# Minibinder variants against an imidazole carboxamide isomerase

The target is 1-(5-phosphoribosyl)-5-[(5-phosphoribosylamino)methylideneamino] imidazole-4-carboxamide isomerase.

Target sequence: MKQNLIVMLTFNDETVKNAKECFLACKDLPVKDWGFKDIGLPRDEMVDLVKTMKAEGKVTNLEIVSLSEEEGLAGAKIAVEAGFDVLMGTVYYDSIRDYLKGTGVKYYPFCGKVYGHPSILDGTIEEVTAHARELEAKGVDGIDLLSYRYTGDAVTLLGEVVKAVNIPVVSAGSIDTYERIMEVVGTGADGMTMGSALFAQKFKKDGSFRENLELVCDYMAKH

Starting binder: NEAEVEERIRQIYLEAARTGDADEGLRQIRELRAAVEAEGASPADERLFDRVLESLQHLKERGER

Here is the predicted structure of the unmutated complex.
């Protein structure tokens, strides 16, 4: 399988209160990457969840949606202190990259003109691909692309970003149909994030989080 | 032009986020949207307006908590 599914334990822009229960109920499924946000759980519960996930051999992802250097740097500090493997998001700043050097935390900043909450991704395809190349030259570990938050053609944008760089590209968020899963796969992107769609039962109405995730895993195994 | 509209929308949001005055942001976006639609808004323009209105509504709800 070319695409890595990153399962986010988030709904309504924050980590769900029962995130550990959701993880433990699904840890046997073929999902290597798990993640959540710095909002929704107190710090001690975040650290406990990261340790639990790592004890199960999972890669741990912190997603921070930030517009400012201060907020992004605060997110980077949380990622290091809590023991996350990957920091996803933030608007790129040199200070964030520099803070993460030597810590073992990989950095996947947003690409393109990202603002707002919920996020808006704007810019021409040419501007976004140029930014992707700039980020690669800055030595980031990968790219967090909010493809389906893009104001233009999401699939075309994702495909062009994938072609523009040699570092991993992750299509983050709003992947709530089998069609969108296959669109991301078709671009050659290295991964995708999914969270709210599972809690919103987009794959099985009235299904549990596990039942929805299992259907997604089964679908992706066939492709 | 479209680049000017896009930047104006972004600046309206950023000012609302800085001041916390989401109601003024919503008012300005709705006014700008009406003007752009009168001149023939593209599907991309309409998506951008929808997204920024969503973000401003979120800002308003957080400020009321």

All structures and effects on binding described here come from computation, not experiment.

## Round 1: L48R

L48R is a predicted gain and becomes the running best. On binder helix 3, leucine has no stable contact with the target, whereas arginine reaches target T151 and forms a salt bridge with target D122. Charge pairing probably helps, but the pose also shifts: binder E6 pairs with target K113, binder Y13 hydrogen-bonds to the target P118 backbone, and binder L14 meets target Y115.

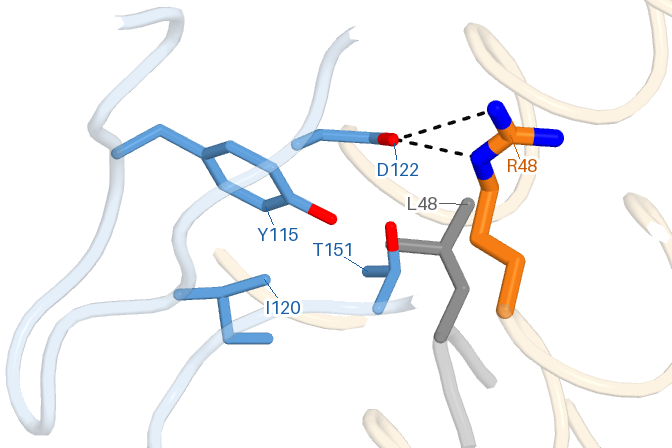
L48R with target Y115, I120, D122 and T151, showing the old side chain in gray, the new one in orange and target residues in blue. These views use one predicted model apiece and draw its polar contacts as dashes; the text follows the consensus of the predictions, so the two can differ.

## Round 2: E6W

E6W is predicted to be tolerated, without benefit, and is not kept. The helix 1 glutamate pairs with target K113 but also lies near the negative target D122. Tryptophan instead meets target N12, D13 and P118 in a different pose, apparently an even trade.

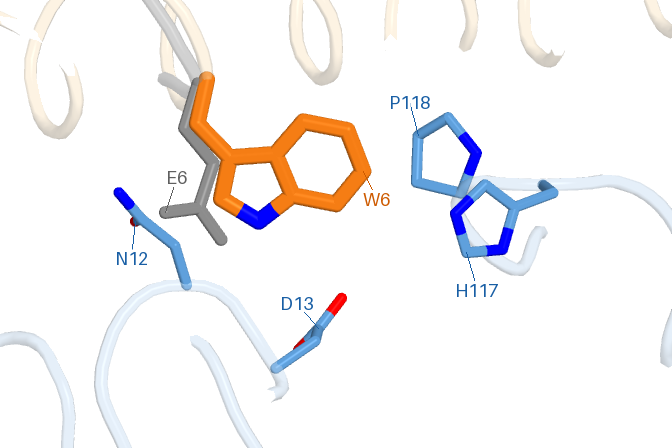
E6W with target N12, D13, H117 and P118, the old binder overlaid on the new pose.

## Round 3: H58F

H58F makes little difference in silico, so histidine stays. This helix 3 position goes from grazing target P118 to resting against target N12 and P118. Binder R62 loses its salt bridge to target D13, which may cancel the extra packing.

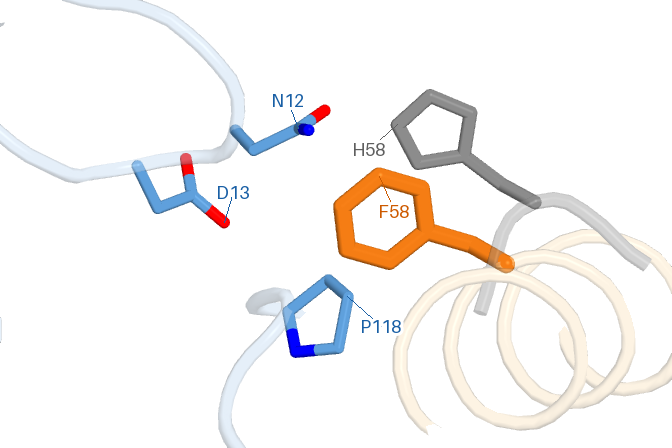
H58F beside target N12, D13 and P118.

## Round 4: R47V

R47V is predicted to be neutral, and the running best stands. On helix 3, arginine lies against target G152, while valine meets target T151 in a shifted pose. New hydrogen bonds from binder E6 and R51 to the target backbone may offset contacts lost by binder Y13 and L14.

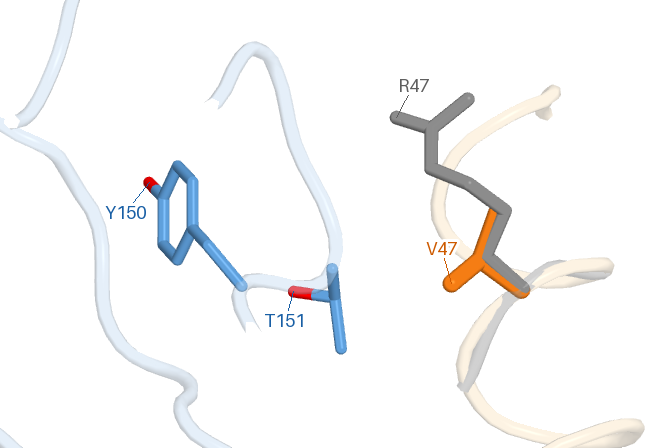
R47V with target Y150 and T151, the old binder overlaid on the new pose.

## Round 5: L14Y

L14Y brings a large predicted loss and is dropped. The helix 1 leucine sits against target Y115, but with tyrosine the binder cannot be placed reliably. The larger ring may not fit, though there is no trustworthy structure to confirm that.

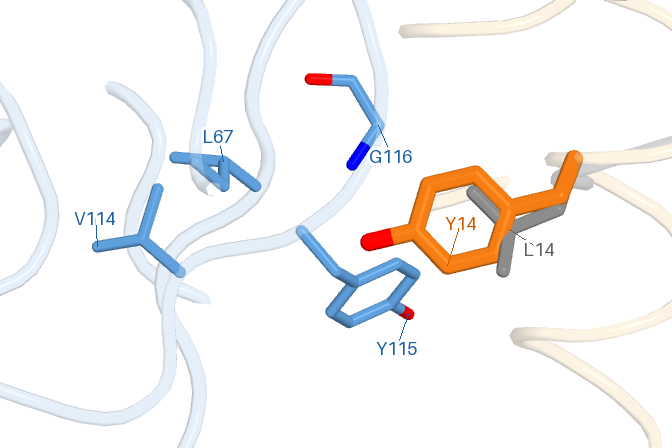
L14Y overlaid on the earlier pose, with target L67, V114, Y115 and G116.

## Round 6: R47K

R47K is predicted to be tolerated but does not displace the running best. Lysine retains the positive charge and only brushes target T151 and G152, suggesting that arginine's closer contact with target G152 adds little in this design.

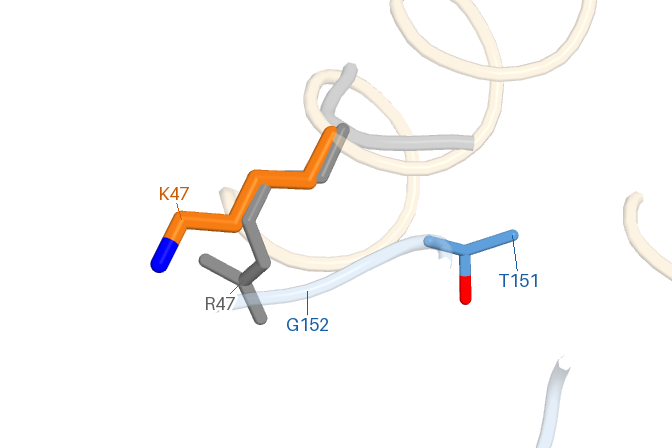
R47K beside target T151 and G152.

## Round 7: L59K

With L59K, the prediction hardly moves, and leucine stays. A faint contact between this helix 3 position and target P118 disappears. Binder R47 and R51 gain hydrogen bonds to the target backbone while binder Y13 and L14 lose contacts, plausibly balancing out.

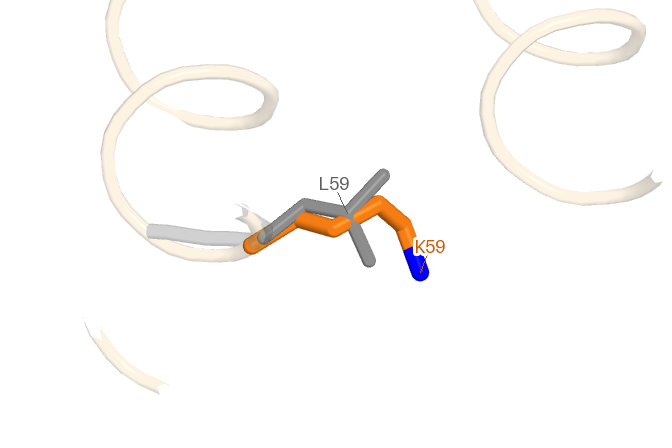
L59K with the old binder overlaid on the new pose and no target residue close enough to draw.

## Round 8: R48P

R48P underperforms in silico and is discarded. Proline still meets target T151, but the salt bridge to target D122 goes, as does the one between binder E6 and target K113 as the pose shifts. Lost charge pairing is a likely cause, and proline may also distort helix 3.

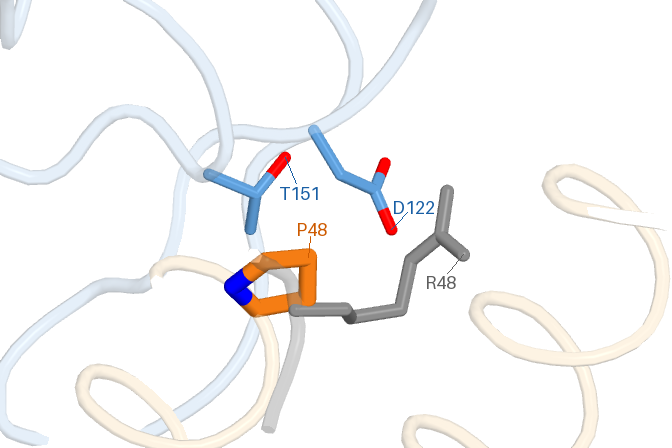
R48P beside target D122 and T151.

## Round 9: A17M

A17M is predicted to be damaging, so alanine remains. On helix 1, alanine just reaches target H117, whereas methionine lies against target G116 and H117. Elsewhere, binder E54 gains a salt bridge to target R149, and binder R51 loses its hydrogen bond to the target Y148 backbone. These mixed changes do not clearly explain the loss.

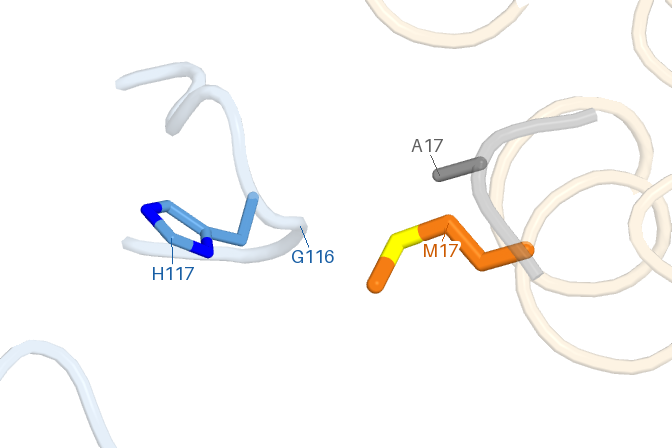
A17M beside target G116 and H117.

## Round 10: R65L

R65L gives a predicted loss and is left behind. Either side chain at the binder's C-terminal loop only skims target N12, so the contacts offer no explanation.

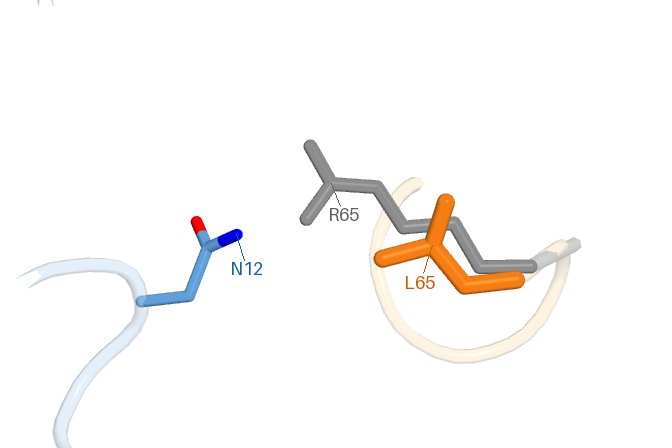
R65L with target N12, the old binder overlaid on the new pose.

## Round 11: L14Q

L14Q underperforms the running best in silico and is not kept. The pose shifts, and glutamine meets target I120 instead of Y115, while binder Y13, R51 and S55 lose contacts. Together with L14Y, this suggests that a moderately sized aliphatic side chain helps seat the binder.

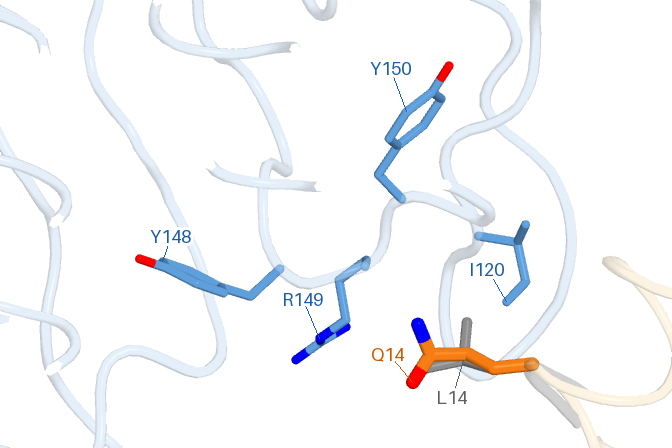
L14Q with target I120, Y148, R149 and Y150, the old binder overlaid on the new pose.

## Round 12: V52L

V52L is predicted to be severely damaging, and valine stays. From helix 3, valine makes a hydrophobic contact with target I120, whereas leucine yields no dependable pose. Both are nonpolar, so size or branching is the likely problem.

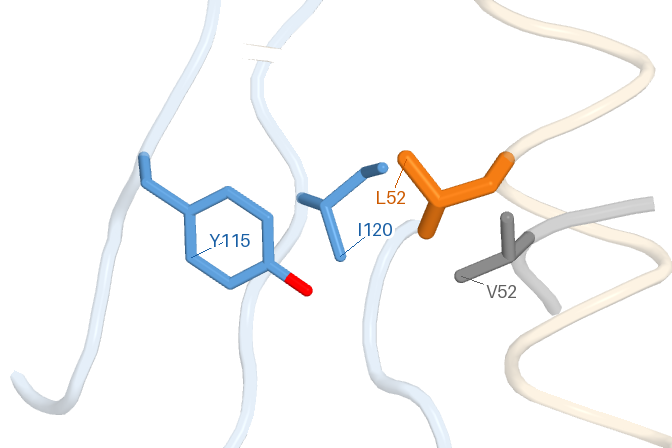
V52L beside target Y115 and I120.

## Round 13: R47W

R47W produces a large predicted loss and is rejected. Arginine lies against target G152, but the tryptophan variant has no reliable placement. Since valine and lysine are tolerated here, the bulky, rigid ring is a likelier cause than the missing charge.

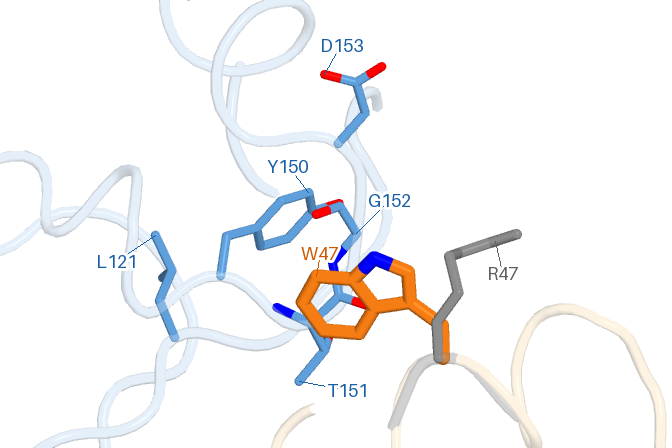
R47W overlaid on the earlier pose, with target L121, Y150, T151, G152 and D153.

## Round 14: R51L

R51L produces a large predicted gain and joins L48R in the running best. On helix 3, arginine contacts target I120, R149 and T151 and hydrogen-bonds to the target Y148 backbone. Leucine gives up that bond but stays against target I120 and R149. It probably suits the nonpolar isoleucine better, and it removes a positive charge beside the target's arginine.

Binder R47 now hydrogen-bonds to the backbone of target Y148 and Y150, which may also contribute. Binder Y13 moves its backbone bond from target P118 to H117, and binder L14 leaves target Y115.

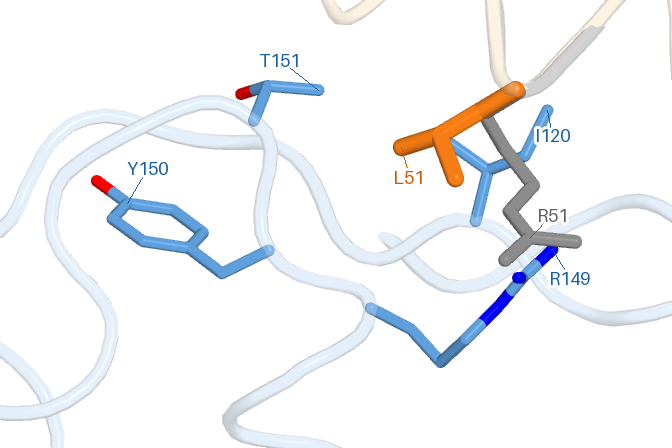
R51L with target I120, R149, Y150 and T151, the old binder overlaid on the new pose.

## Round 15: E6A

E6A is predicted to be advantageous and is carried forward. Glutamate forms a salt bridge with target K113 but presses against the like-charged target D122, which alanine scarcely reaches. Relief of that repulsion seems to outweigh the lost bridge. E6W also removes the charge, without a gain, but it adds bulk, changes the pose and is tested without R51L.

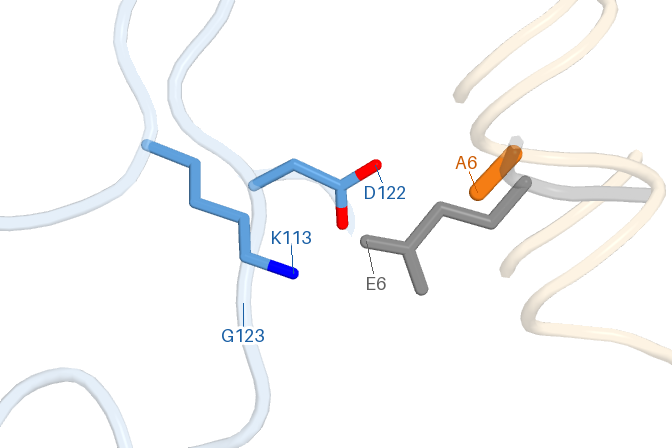
E6A beside target K113, D122 and G123.

## The overall best

The best design is E6A/L48R/R51L, which far outperforms the start in silico and has a confidently modelled interface.

Final sequence: NEAEVAERIRQIYLEAARTGDADEGLRQIRELRAAVEAEGASPADERRFDLVLESLQHLKERGER

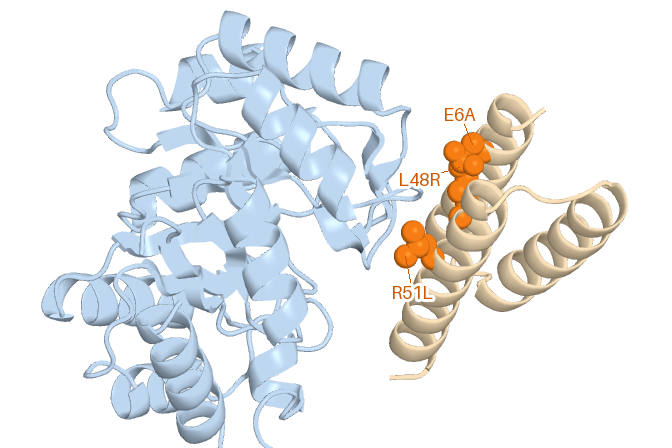
The final complex, with the target pale blue, the binder pale orange and side chains that differ from the start as orange spheres.

## What this target wants from a binder

The predictions favor an interface carried mainly by binder helix 3. Around target I120, they prefer nonpolar side chains of the right size: leucine at binder position 51 and valine at 52. Complementary charges flank this patch, with binder R48 pairing with target D122 and binder E54 with target R149.

Polar side chains engage the target backbone: binder R47 bonds to target Y148 and Y150, binder S55 to target P118, and binder H58 and Y13 to target H117. Positions 47 and 58 tolerate some substitution, though only tested before R51L. On helix 1, binder R10 and Y13 rest against target Y115, and a small, neutral residue is favored at position 6, near target D122.

On the binder, the predictions argue against tyrosine or glutamine at 14, methionine at 17, tryptophan at 47, proline at 48, and leucine at 52 or 65. They also suggest judging each salt bridge or hydrogen bond by its surroundings, since giving one up can pay when the side chain sits beside a like charge.